Client: Which surface of the target, the archaeal DNA/RNA-binding protein Alba, does this 88-residue minibinder cover?

Target: MPNNPDNAILIGSKPLMSYVLAVVTQLGNGKKEILIKARGNAISKAVDVAELLKNKFAPGTTIADIKTATEQMKSHDGRDVGVSTIAILIKKPA

Starting binder: SETERQEEALSKQKDVLKELIEEMEEEGLYSEELIEAAKEVYRAVRDIVDLYEAGAEIARSIKRNAKRAVERLIEVIDRELNDYFFNY

Co-folded model of the target and the binder:
């Protein structure tokens, strides 16, 4: 899986439906839970992915949990910045 | 029955994948390799569903082909979507 083997999909700069496809593929491959993770300006895309799954591309799945945090990271110029993060847990029905 | 539940689940996967691929093609933002890998999975699942509907036995080689198609799609996804740390 992209950047994380523990049933996580890491939202980056690629077009939205790439990430929807990634989650649909994992659910179709037998995963019962998928964690959608994003930071900074990718957070809105992560919410979009979760809503598209719930409403259209994986009806019956639920948003079981949402957690937010702040992570300290290095910007391109080397300064420390606090970046908001989100982790959205998607569960398949039993 | 369990077989009927499996057929229904595969049929739903087939339909979802078809719709997703069509939207991705319509937008025109996605690599040809990603689209083709997704289509390969779609065709493999469709073939299994068609055999279920015909009452035919699903040979092990057909199931193995579908598994390989899914693995190939996962490989393309992993390669193309590996940019999490570059998005801010």
């Amino acid at each position: 899986m992209p950047n994380n083997p523990d049933n996580a999909i890491l939202i980056g700069s690629k077009p939205l439906m790439s990430y929807v496809l990634a989650v649909v593929t994992q659910l179709g491959n037998g995963k019962k839970e998928i964690l959608i993770k994003a930071r900074g300006n990718a957070i809105s895309k992560a919410v979009d992915v979760a809503e598209l799954l719930k409403n259209k591309f994986a009806p019956g799945t639920t948003i079981a949990d949402i957690k937010t945090a702040t992570e300290q990271m290095k910007s391109h110029d080397g300064r420390d910045v606090g970046v908001s993060t989100i982790a959205i847990l998607i569960k398949k029905p039993a | 029955s369990e077989t009927e539940r499996q057929e229904e689940a595969l049929s739903k996967q087939k339909d979802v994948l078809k719709e997703l691929i069509e939207e991705m093609e319509e937008e025109g933002l996605y690599s040809e390799e990603l689209i083709e890998a997704a289509k390969e999975v779609y065709r493999a699942v469709r073939d299994i569903v068609d055999l279920y509907e015909a009452g035919a036995e699903i040979a092990r080689s057909i199931k193995r082909n579908a598994k390989r198609a899914v693995e190939r799609l996962i490989e393309v996804i992993d390669r193309e979507l590996n940019d999490y740390f570059f998005n801010y």

Consultant: It covers an exposed helix, target L16 to N29, with the loop before it, K56 and F57 on another helix, and a strand around R39. All structures and binding effects here are computed, not measured.

Client: The first trial is L20I, in binder helix 1. The leucine lies against target M17, V20, L21 and F57.

Consultant: That is a predicted gain, and L20I enters the running best. Isoleucine exchanges target V20 for V24 and keeps the rest. Its branched shape may suit this hydrophobic patch, although binder E23 loses its salt bridge to target K56 and binder M24 leaves target M17.

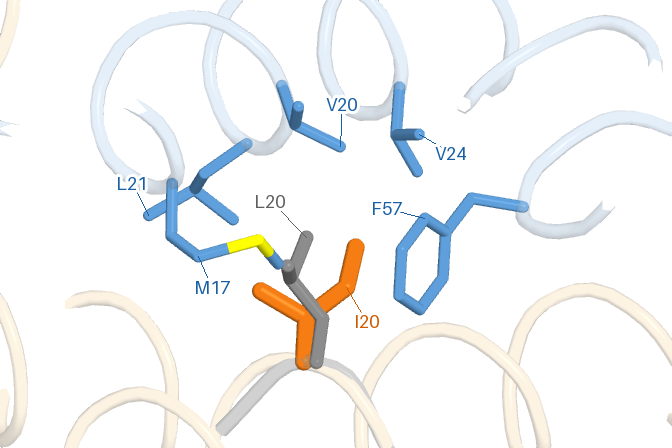
L20I beside target M17, V20, L21, V24 and F57, with the old side chain gray, the new one orange and target residues blue. Each close-up shows one of several predicted models, with close polar atoms joined by dashes; a bond that most other predictions lack is treated as absent in the text.

Client: What about E7Q? This helix 1 glutamate has no lasting target contact.

Consultant: Predicted binding is unchanged, so E7 stays. Glutamine also sits clear, and a new backbone hydrogen bond between binder Y84 and target R39 brings no evident benefit.

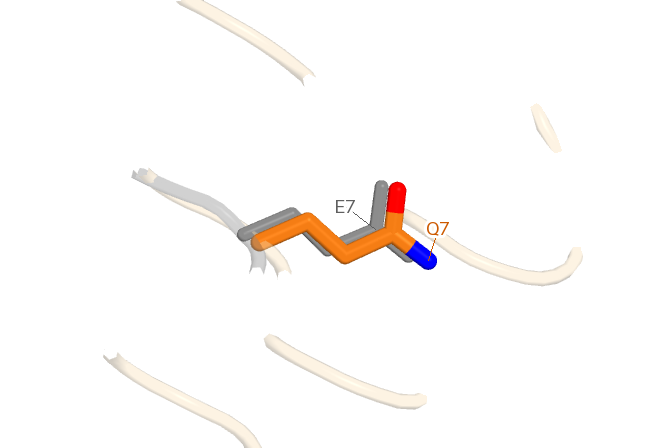
E7Q, with no target residue near enough to draw.

Client: Next come Q13F and E23I in helix 1. Q13 grazes target G28, and E23 rests on target M17.

Consultant: Predicted affinity is higher, and both join the running best. F13 covers target V24 and G28, while I23 touches M17 and F57. Extending the hydrophobic face probably helps, but neither mutation can be credited alone.

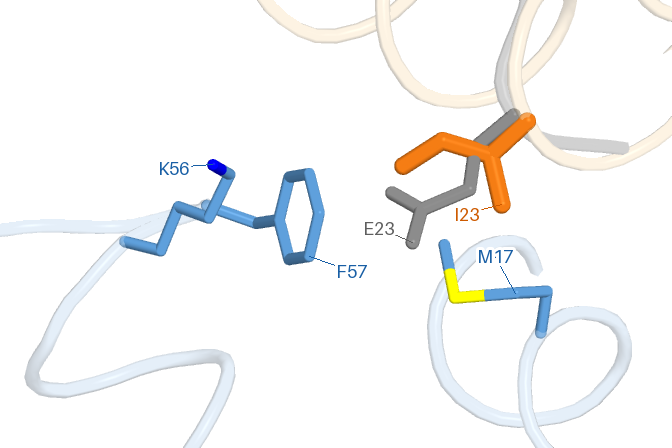
E23I beside target M17, K56 and F57.

Client: And S11T, where the helix 1 serine has no steady target partner?

Consultant: The calculation is indifferent, and S11 remains. Threonine finds no partner either, while binder Y88 slips off target R39.

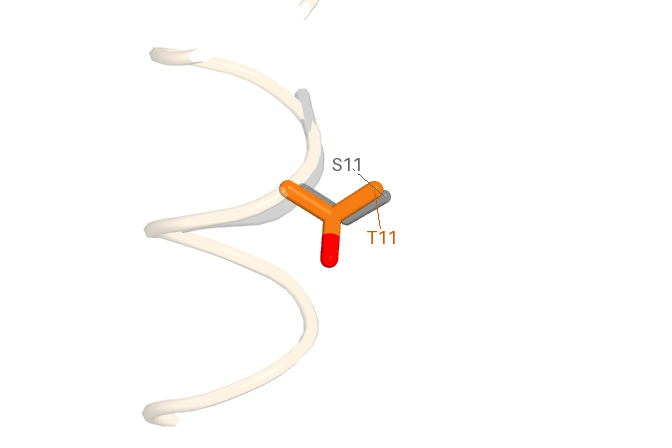
S11T, with no target residue in range.

Client: L17F comes with N87E. L17, in helix 1, brushes target L21 and V24; N87, in the tail, now has no stable contact.

Consultant: Predicted affinity is about level, so neither is kept. F17 settles on target L21 and V24, and E87 stays free. Binder V16 loses target V24 and binder Y88 loses target R39, perhaps offsetting the added packing.

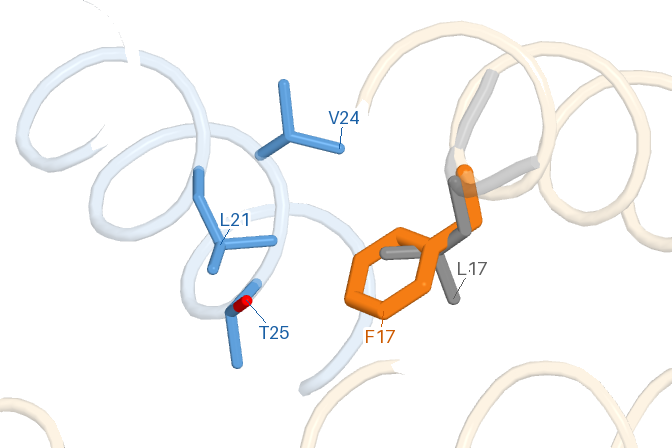
L17F beside target L21, V24 and T25.

Client: Does K14R matter? This helix 1 lysine makes no persistent target contact.

Consultant: There is no predicted gain or loss, and K14 stays. Arginine preserves the charge and likewise engages nothing.

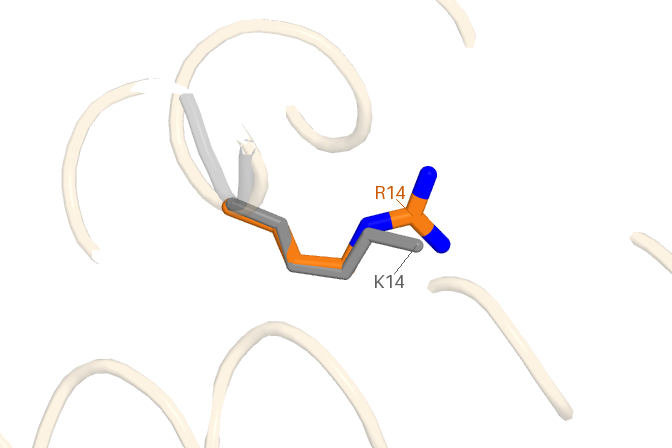
K14R, with no target residue close by.

Client: What of E19M? In helix 1, E19 forms a salt bridge with target K56 and leans on F57.

Consultant: Predicted binding holds steady, so E19 is retained. Methionine keeps target F57 without the salt bridge, suggesting that the charge pair is dispensable. In the tail, F85 gains target N3 and Y88 loses target R39.

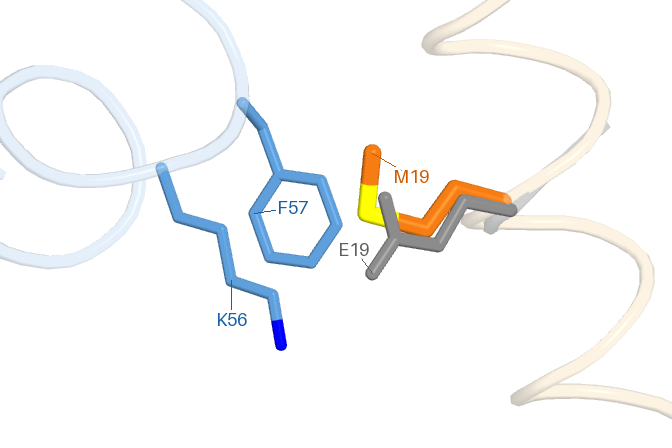
E19M beside target K56 and F57.

Client: Take F86N, where the tail phenylalanine only skims target R39.

Consultant: It is an equally good predicted binder and is not adopted. N86 makes a backbone hydrogen bond with target R39, and binder F85 reaches target N3. The ring seems to contribute little.

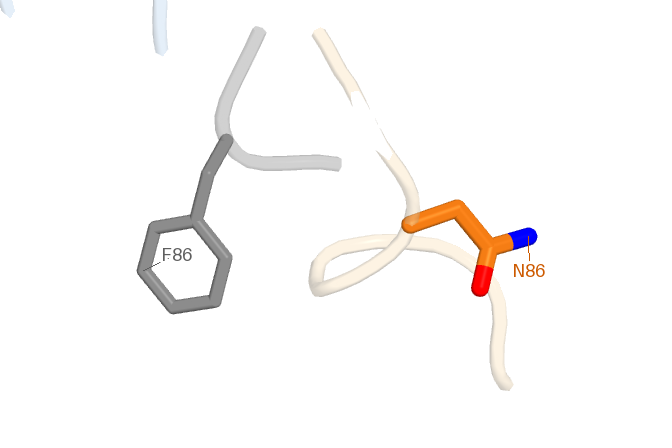
F86N, with the old binder overlaid on the new pose and no target residue in range.

Client: Suppose F86N is paired with S31P. S31, in the loop after helix 1, has no regular target contact.

Consultant: Predicted affinity hardly moves, and neither is carried forward. P31 stays off the target, and N86 merely brushes target R39, so its hydrogen bond looks unreliable.

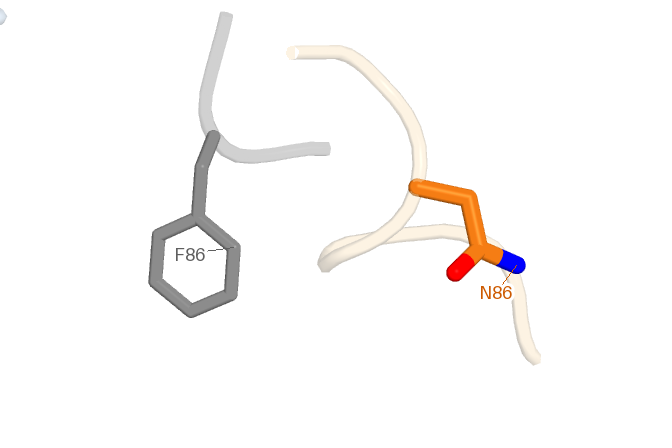
F86N in the paired variant, with the old binder overlaid on the new pose and no target residue nearby.

Client: How does F86E fare, replacing that same light touch on target R39?

Consultant: The calculation has no preference, so F86 stays. E86 makes a backbone hydrogen bond with target R39, but no salt bridge despite the opposite charges. Binder F85 again meets target N3.

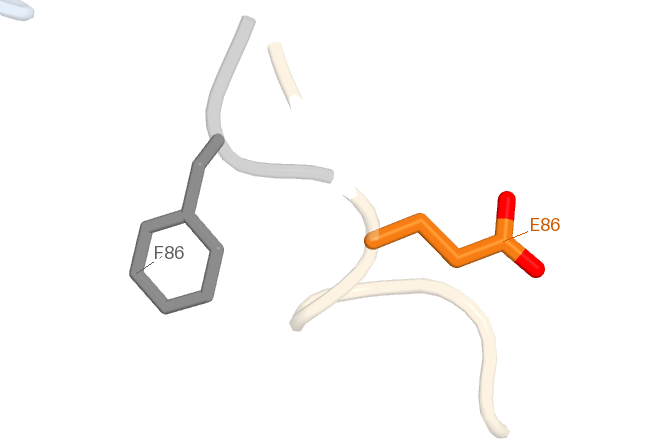
F86E, with the old binder overlaid on the new pose and no target residue close enough to show.

Client: Now L17A with L73V. L17 lightly touches target L21 and V24, while L73, in helix 3, presses on target L21 and T25.

Consultant: The pair gives a large predicted loss and is dropped. No reliable bound arrangement emerges. Shortening both leucines could leave a gap around target L21 or loosen the binder's core, but their effects cannot be separated.

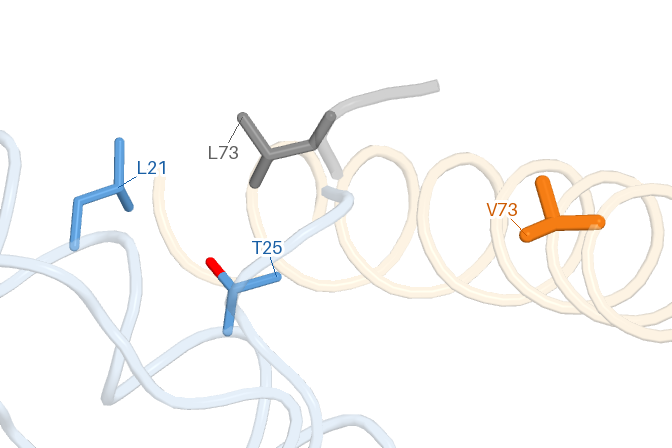
L73V overlaid on the earlier design's pose, beside target L21 and T25.

Client: What happens with I20R? The isoleucine contacts target M17, L21, V24 and F57.

Consultant: Predicted affinity is much lower, and I20 stays. Arginine keeps target M17 and F57 but trades L21 and V24 for L52. Helix 1 contacts shift toward target K56 and F57, and binder E19 loses its salt bridge. A long, charged side chain probably cannot settle into the hydrophobic site.

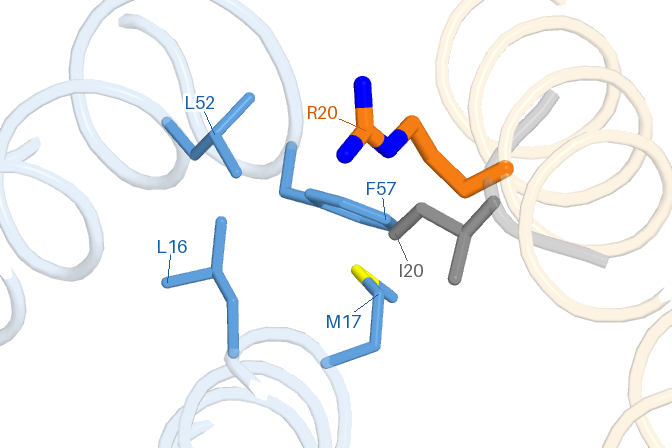
I20R beside target L16, M17, L52 and F57, with the old binder overlaid on the new pose.

Client: And F85Y? This tail phenylalanine makes only glancing contact with target R39.

Consultant: Predicted binding is essentially unchanged, leaving F85 in place. Tyrosine lies against target G12 and S13, but those contacts apparently add little.

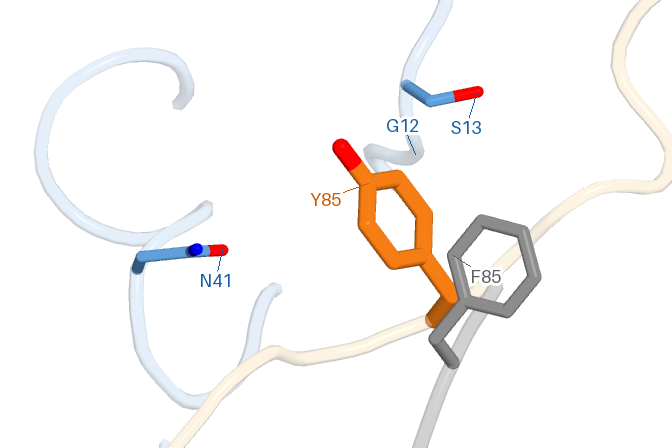
F85Y beside target G12, S13 and N41.

Client: Consider L73K, replacing the leucine that sits on target L21 and T25.

Consultant: It is strongly disfavored by the calculation, so L73 remains. The complex cannot be modelled with confidence. Burying a charge against target L21 is a plausible cause.

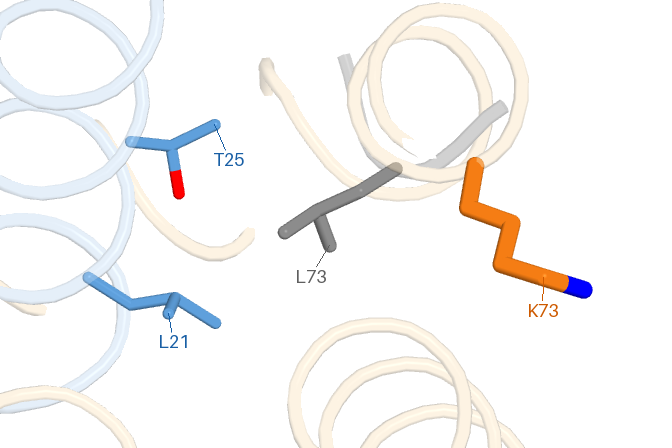
L73K overlaid on the earlier design's pose, beside target L21 and T25.

Client: I20T is combined with L34A. I20 meets target M17, L21, V24 and F57; L34, in helix 2, also meets target L21.

Consultant: This is a far poorer predicted binder, and both are discarded. T20 retains only target M17 and L21, and A34 loses contact. Binder I77 gains target L21, while Y88 leaves target R39. Reduced hydrophobic coverage is the likely reason, though either mutation could dominate.

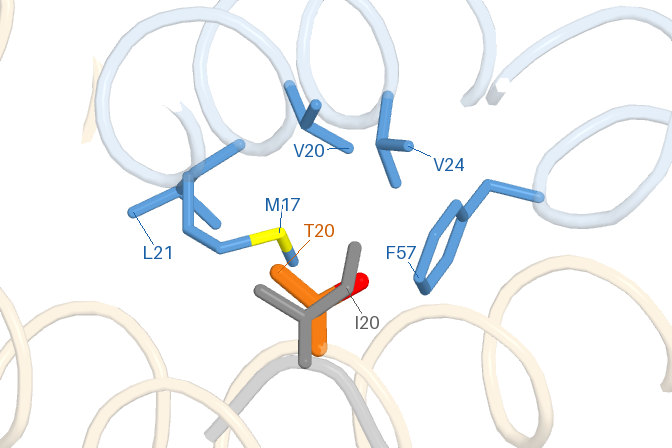
I20T beside target M17, V20, L21, V24 and F57.

Client: What about Y30D with L73R? Loop residue Y30 lies along target P15, M17 and S18, hydrogen bonding to the M17 backbone. L73 covers target L21 and T25.

Consultant: Predicted binding is sharply reduced, and neither is kept. No trustworthy pose results. Given L73K, arginine might be enough to explain it, so the cost of losing the tyrosine remains unknown.

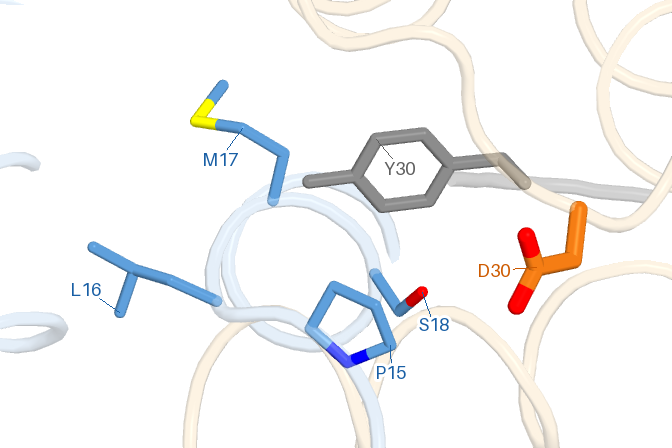
Y30D overlaid on the earlier design's pose, beside target P15, L16, M17 and S18.

Client: Then V70A with Y84V. V70, in helix 3, touches target N29; Y84, in the tail, nestles against target L10, A38 and R39.

Consultant: The predicted loss is large, so both original residues stay. A70 still reaches target N29 and binder I77 gains target L21, but V84 has no lasting contact. That points toward the missing aromatic ring, without isolating it.

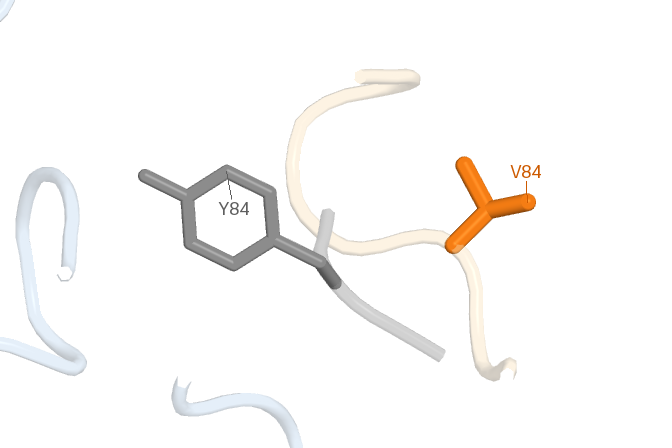
Y84V, with the old binder overlaid on the new pose and no target residue in range.

Client: How about E80R? This helix 3 glutamate just grazes target K14.

Consultant: Predicted affinity is far lower, and E80 is retained. There is no dependable bound model. Such a faint contact does not explain the loss, though repulsion between arginine and target K14 is possible.

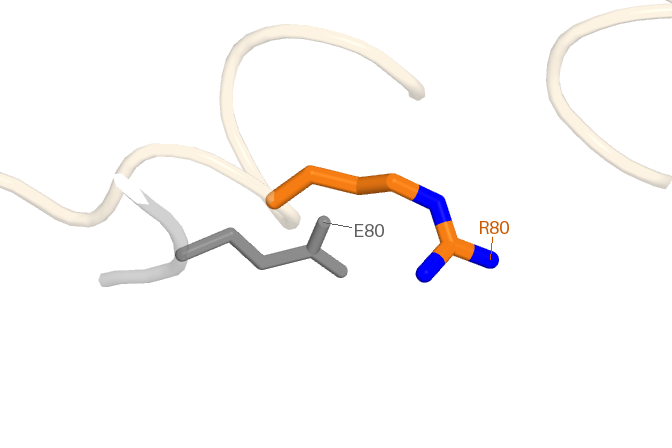
E80R, with no target residue near enough to draw.

Client: Which design is best overall?

Consultant: The one carrying Q13F, L20I and E23I. It is a better predicted binder than the start, with a confidently modelled interface.

Final binder: SETERQEEALSKFKDVLKEIIEIMEEEGLYSEELIEAAKEVYRAVRDIVDLYEAGAEIARSIKRNAKRAVERLIEVIDRELNDYFFNY

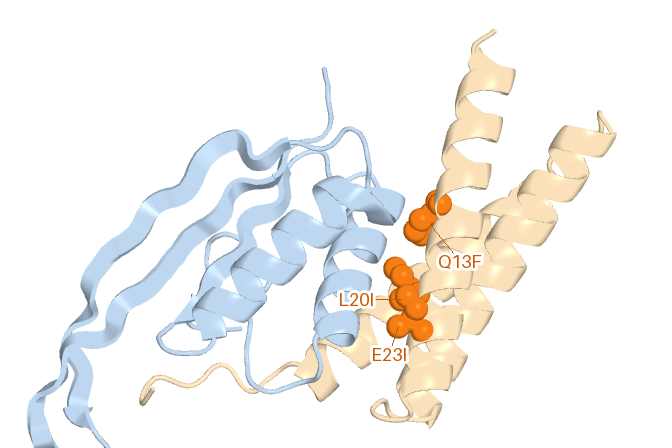
The whole final complex, with the target pale blue, the binder pale orange and the changed side chains as orange spheres.

Client: So what does this target want from a binder?

Consultant: The predictions favor hydrophobic coverage of target M17, L21, V24 and F57. On the binder, that means isoleucine at 20, flanked by the F13 and I23 pair, and leucine at 73 against target L21 and T25. They also support keeping binder L17, L34, Y30 and Y84, although the evidence comes from paired mutations. Binder D83 hydrogen bonds to target S13 and Y19, but is untested.

The calculation disfavors positive charge at binder positions 20, 73 and 80, and paired mutations that shrink the side chains around target L21. The substitutions tried at binder positions 7, 11, 14, 19, 31 and 85 to 87 leave predicted binding about the same, so an extra peripheral contact is not by itself a reason to keep a mutation.